# Designing a nanobody against a bacterial Rrf2 protein

The target is a bacterial protein of the Rrf2 family, a group of transcriptional regulators. The site is a patch of helices and loops that mixes aromatic and charged side chains.

The target sequence: MKISVRFTAAVHTLLCIRYFEKDMRVTSDFISASTGVNAVIIRKILLQLQKAGLVETAAGVGGSHLAQTADKITLLDVYNAINEGDEERDIFNFHPKPNPKCPVGRKIHLVLDDKLDDAQNAMKDSLSKTTIADLSKDI

The starting nanobody: EVQLVESGGGLVQTGGSLRLSCTASGSISRFDFMGWYRQVPGTQYELVAGIFSTGGIYYEDSVKGRFTISRDNAKNTLYLQMNSLKPEDTGMYYCAGFTPRLGGFSWGQGTQVTVSS

On the target, the helices contribute Arg18, Tyr19, Phe20, Asp29, Phe30, Ala33 and Ser34, and the loops add Lys22, Asp23, Met24, Arg25, Thr27 and Ile139. Numbering is sequential along each chain, with no antibody scheme. All structures and outcomes here are model predictions, untested by experiment.

Every change is to the nanobody, and each variant is built on and compared with the working design, the best so far. Initially that is the starting nanobody, which the model cannot place confidently on the target.

1. What do glutamine in place of Phe52 and aspartate in place of Gly56 do? The pair is computed to be unfavorable. CDR2 becomes more polar, but with no reliable pose before or after, contacts cannot explain the result.

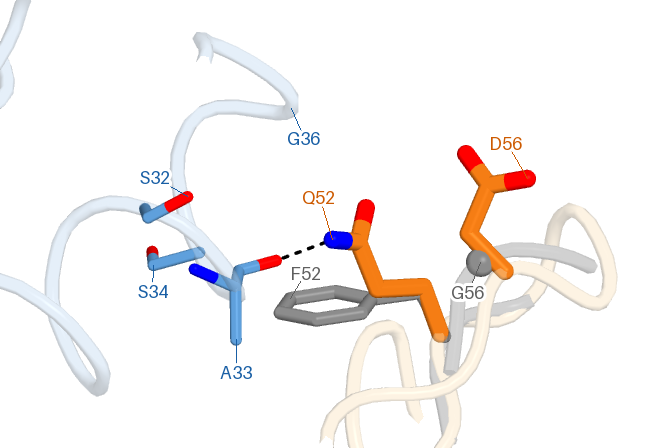
Gln52 and Asp56 near target Ala33 and Ser34, with the old binder laid onto the new pose; old side chains are gray, new ones orange and target residues blue. Only one of the repeated predictions is pictured each time, with dashes for its possible hydrogen bonds; some don't hold up in repeat predictions, and the text doesn't count them.

2. What about serine in place of Arg30, tyrosine in place of Pro100 and glutamate in place of Leu102? This is computed to be strongly favorable and becomes the working design. A defined pose appears, with Tyr100 in CDR3 lying against the target's Tyr19, Phe20 and Ile139. Neither Ser30 in CDR1 nor Glu102 makes a consistent contact. A broad ring plausibly suits those hydrophobic neighbors, though the three changes are not tested separately.

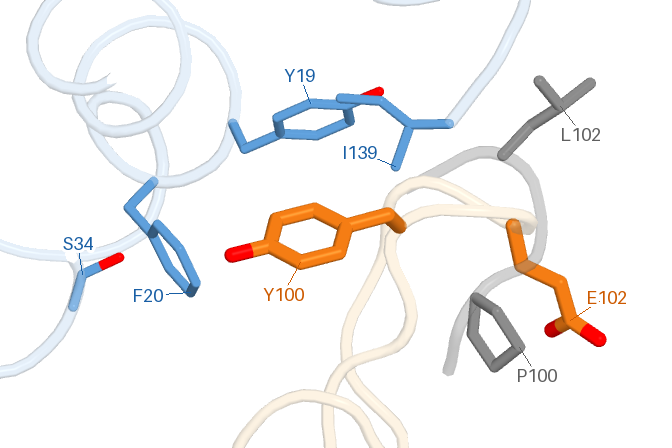
Tyr100 and Glu102 with target Tyr19, Phe20 and Ile139, the old binder laid onto the new pose.

3. How does CDR3 take glutamate in place of Gly104 and leucine in place of Phe105? The result is computed to be favorable, and both are carried forward. Gly104 had no lasting contact, whereas Glu104 forms a salt bridge with target Lys22. Leu105 keeps the phenylalanine's contact with target Asp23 but gives up Phe20. Either change could account for the gain.

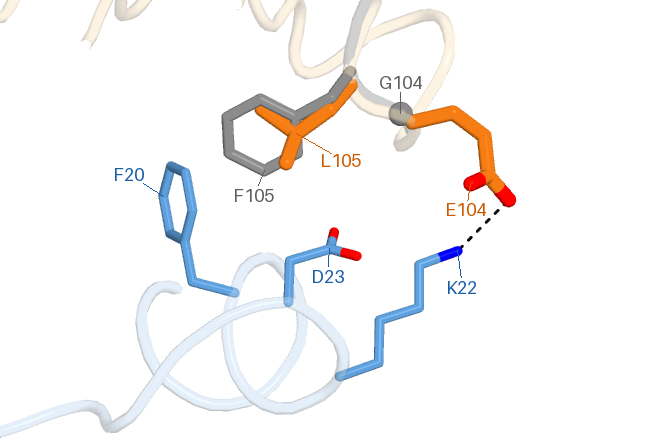
Glu104 and Leu105 with target Phe20, Lys22 and Asp23.

4. What happens with proline in place of Tyr58? It is computed to be strongly unfavorable. This CDR2 tyrosine rests on the target's Asp29 and Phe30, and with proline the pose becomes uncertain. Proline removes the aromatic ring and constrains the backbone, and either could matter.

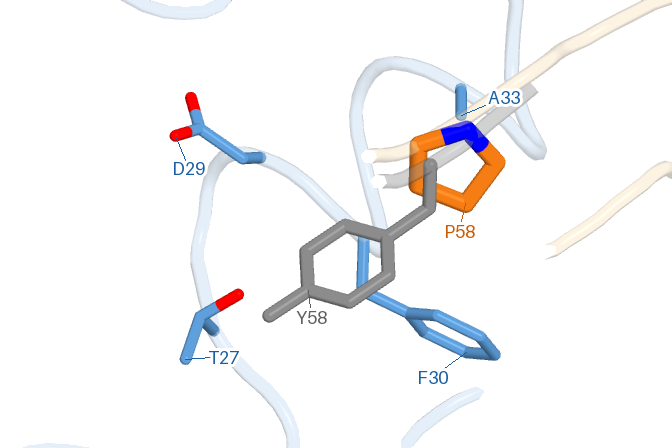
Proline in place of Tyr58, with target Asp29 and Phe30.

5. What of lysine in place of Tyr58, with leucine in place of Phe98? Together they are computed to be very unfavorable. Lysine could in principle pair with target Asp29, but no dependable pose emerges. Two rings go at once, since Phe98 in CDR3 lay against target Tyr19 and Phe20, so the cost cannot be assigned to one.

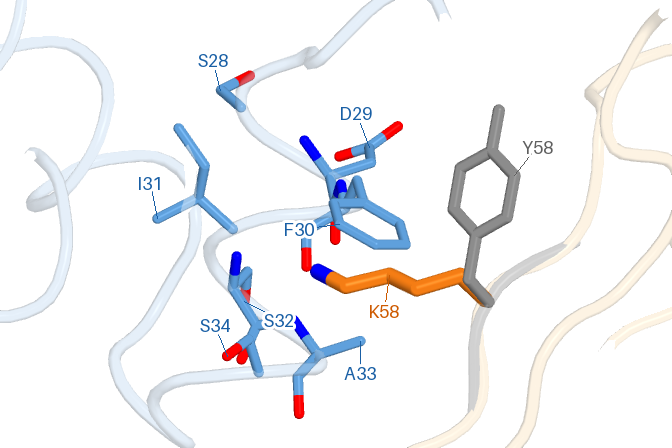
Lys58 near target Asp29 and Phe30, the variant laid onto the earlier pose.

6. How does CDR3 fare with serine in place of Phe98 and aspartate in place of both Tyr100 and Leu105? The set is computed to be highly unfavorable, leaving no clear pose. Small polar groups probably cover target Tyr19 and Phe20 poorly compared with two rings. Asp105 also brings a negative charge to the position that touched target Asp23.

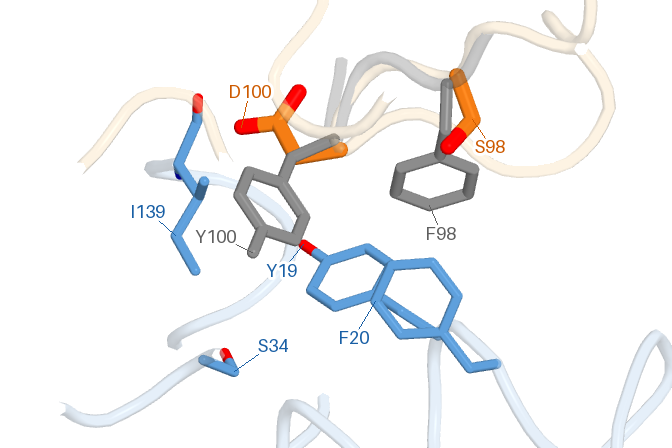
Ser98 and Asp100 near target Tyr19, Phe20 and Ile139, the variant laid onto the earlier pose.

7. And leucine in place of Phe33, with valine in place of Phe98? These are computed to be strongly unfavorable, and the model no longer settles on a pose. Phe33 in CDR1 touched target Phe20 and Phe30, while Phe98 met Tyr19 and Phe20. Both replacements are hydrophobic, which suggests that size or flat shape matters at one or both positions.

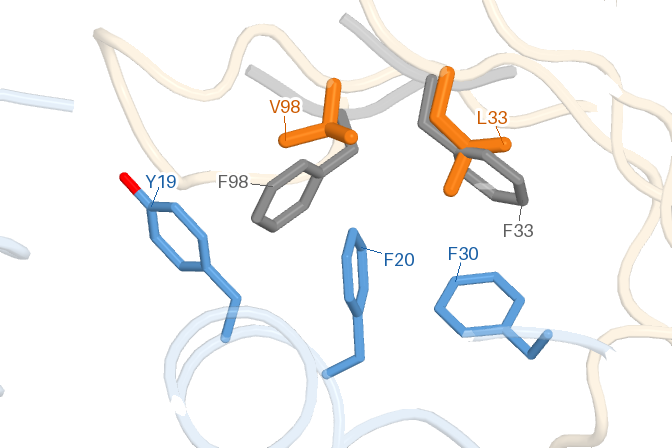
Leu33 and Val98 with target Tyr19, Phe20 and Phe30.

8. What comes of tyrosine in place of Phe52 and glutamine in place of Tyr58? This CDR2 pair is computed to be very unfavorable. Phe52 nestles among the target's Phe20, Phe30, Ala33 and Ser34, and Tyr58 covers Asp29 and Phe30. With both altered, the nanobody cannot be placed reliably.

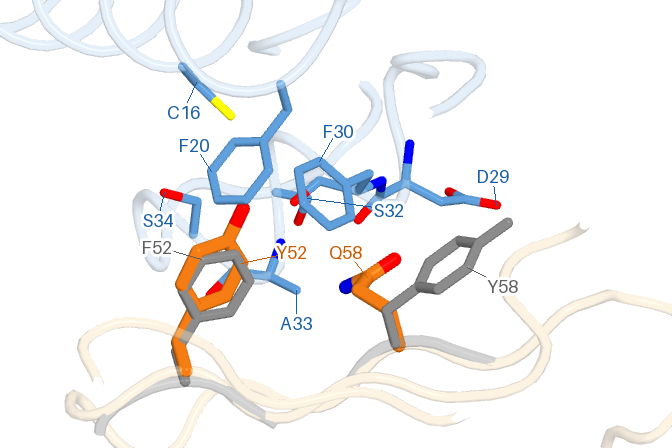
Tyr52 and Gln58 near target Phe20, Asp29, Phe30 and Ala33, the variant laid onto the earlier pose.

9. What does tyrosine in place of Phe52 do alone? It too is computed to be strongly unfavorable. One added hydroxyl is enough to unsettle the pose. With four target residues around the original ring, there may be no room or hydrogen-bond partner for a polar tip.

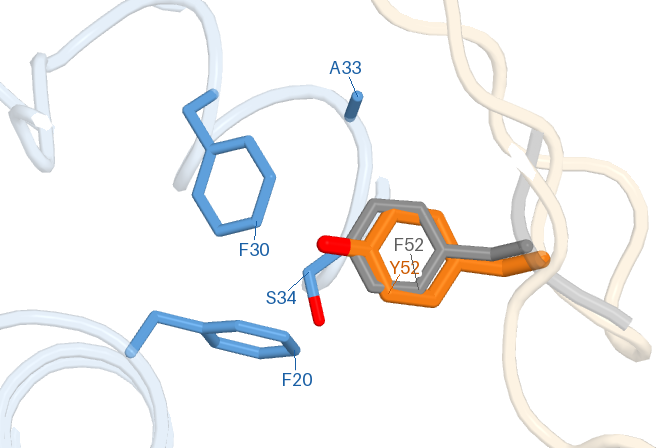
Tyrosine in place of Phe52, with target Phe20, Phe30, Ala33 and Ser34.

10. What is the effect of leucine in place of Glu104? It is computed to be about neutral, and the working design keeps glutamate. The salt bridge to target Lys22 disappears, Leu104 only grazes target Asp23, and the binder's Leu105 loses its own contact there. That bridge therefore seems to contribute little.

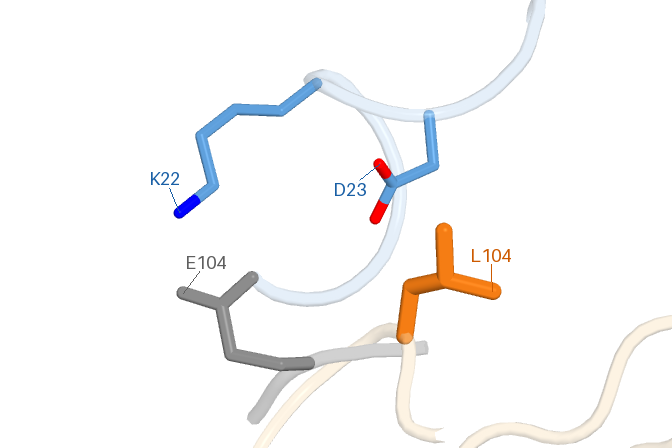
Leucine in place of Glu104, with target Lys22 and Asp23.

11. How about isoleucine in place of Phe98? This single change is computed to be highly unfavorable, with no trustworthy pose left. Isoleucine is hydrophobic but branched and smaller, so it probably cannot reproduce the ring's fit against target Tyr19 and Phe20. The earlier variants at this position are consistent with that reading.

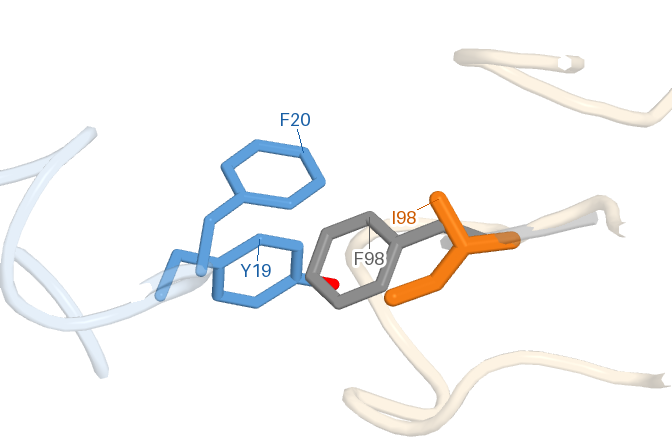
Isoleucine in place of Phe98, with target Tyr19 and Phe20.

12. What follows from phenylalanine in place of Ile57 and leucine in place of Tyr58? The outcome is computed to be strongly unfavorable, and the pose is again uncertain. Ile57 only brushed target Ala33, while Tyr58 lay on Asp29 and Phe30. A ring at the neighboring position apparently does not replace the tyrosine, and may carry its own cost.

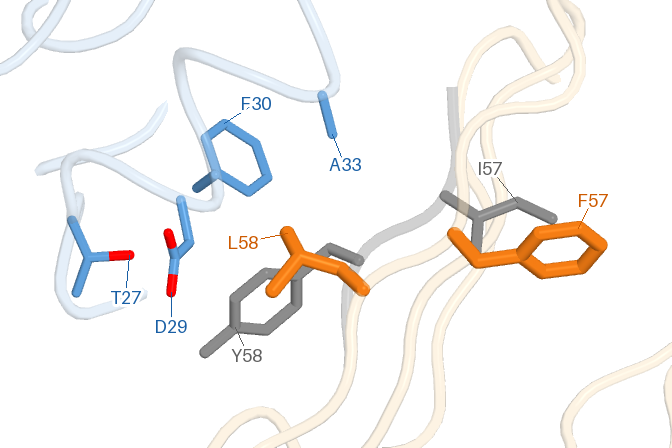
Phe57 and Leu58 with target Asp29, Phe30 and Ala33.

13. What does aspartate in place of Gly103 bring? It is computed to be favorable and joins the working design. The CDR3 glycine scarcely reached target Lys22, but Asp103 forms salt bridges with both Arg18 and Lys22 and leans on Tyr19. The binder's Glu104 loses its bridge to Lys22. An acid seems better placed at 103, where it meets two positive charges.

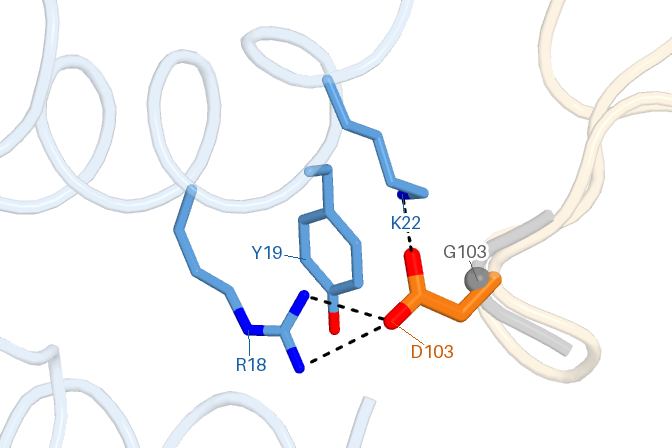
Aspartate in place of Gly103, with target Arg18, Tyr19 and Lys22.

14. What about leucine in place of Phe98 and phenylalanine in place of Asp103? The pair is computed to be very unfavorable, although a pose survives. Leu98 holds target Phe20 but loses Tyr19, and Phe103 lies against Arg18 and Tyr19 without either salt bridge. The binder's Tyr100 gains a backbone hydrogen bond to Tyr19 but leaves Phe20, and its Lys64 loses a salt bridge with target Asp29. Both lost packing and lost charge pairing may contribute.

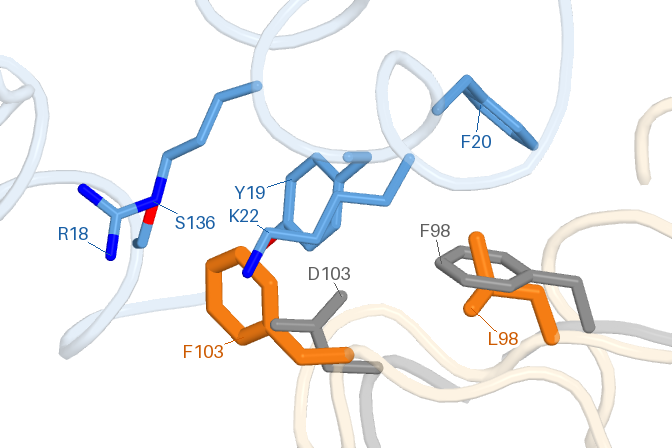
Leu98 and Phe103 with target Arg18, Tyr19, Phe20 and Lys22.

15. How do leucine in place of Ile57, threonine in place of Tyr58 and glutamine in place of Tyr100 fare? They are computed to be strongly unfavorable, giving no secure pose. Ile57 barely met target Ala33, so the likelier cause is losing the tyrosines, one on target Asp29 and Phe30, the other on Tyr19, Phe20 and Ile139. Their shares cannot be separated.

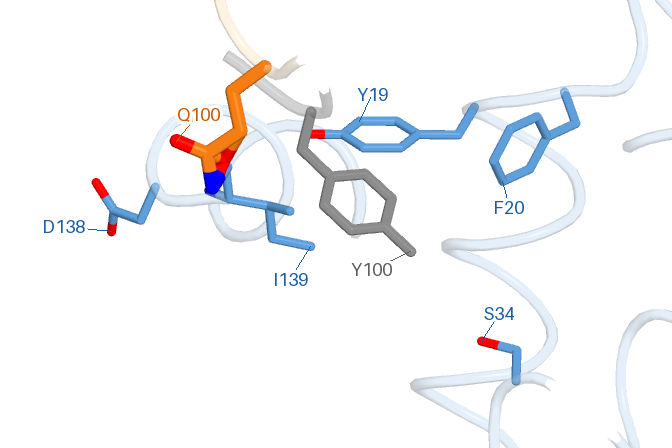
Gln100 with target Tyr19, Phe20 and Ile139.

16. What happens with isoleucine in place of Tyr58? It is computed to be highly unfavorable. Ile58 touches the same target residues, Asp29 and Phe30, so the contacts alone do not explain the drop. Tyrosine's broad ring, its hydroxyl or both may fit that surface better.

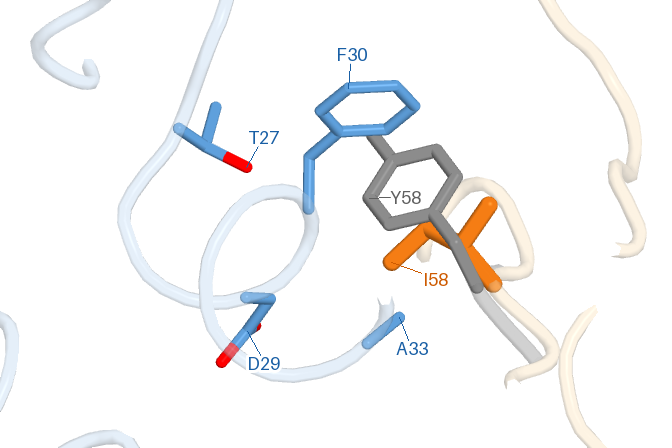
Isoleucine in place of Tyr58, with target Asp29 and Phe30.

17. And tyrosine in place of Phe52, glutamate in place of Gly56 and phenylalanine in place of Tyr58? The trio is computed to be very unfavorable, with no well-defined pose. Gly56 only skimmed target Ala33, and Phe58 keeps a ring where tyrosine met Asp29 and Phe30. Because Tyr52 was already very costly alone, this says little about the other two changes.

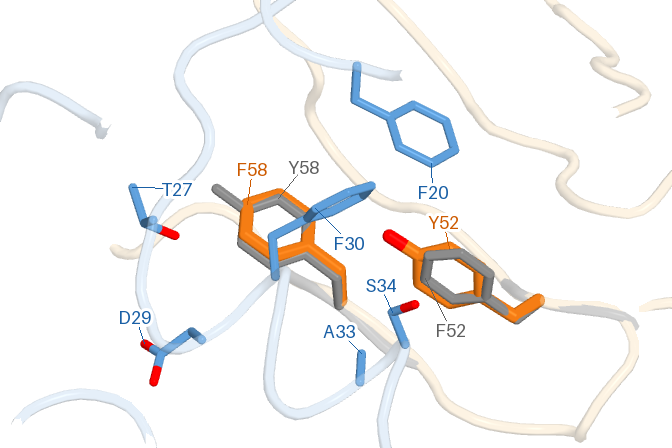
Tyr52 and Phe58 near target Phe20, Asp29, Phe30 and Ala33, the variant laid onto the earlier pose.

The best design is variant 13, carrying Ser30, Tyr100, Glu102, Asp103, Glu104 and Leu105. It is computed to be far more favorable than the start, and its predicted interface is confident.

Its sequence: EVQLVESGGGLVQTGGSLRLSCTASGSISSFDFMGWYRQVPGTQYELVAGIFSTGGIYYEDSVKGRFTISRDNAKNTLYLQMNSLKPEDTGMYYCAGFTYREDELSWGQGTQVTVSS

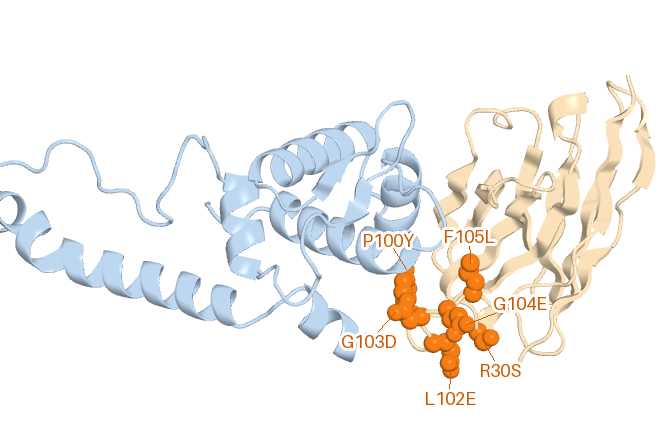
The final complex, with the target pale blue, the binder pale orange and side chains that differ from the start as orange spheres.

## What this target wants

The predictions favor aromatic side chains over the target's Tyr19, Phe20 and Phe30. On the binder, that means phenylalanine at 52 and 98 and tyrosine at 58, each supported by single changes. Phe33 and Tyr100 complete the cluster, though they were only altered alongside other residues.

Around that core, the predictions favor aspartate at binder position 103, facing target Arg18 and Lys22. Position 104 looks more tolerant, and Leu105 rests on target Asp23. The framework also takes part: Leu47 meets target Met24 and Phe30, Glu60 pairs with Arg25, and Lys64 pairs with Asp29. The binder's Asp61 lies close to that same Asp29, an untested meeting of like charges.

The changes to avoid, on these predictions, are adding a hydroxyl to Phe52 and trading the interface rings for aliphatic or polar side chains, even when the replacement touches the same target residues.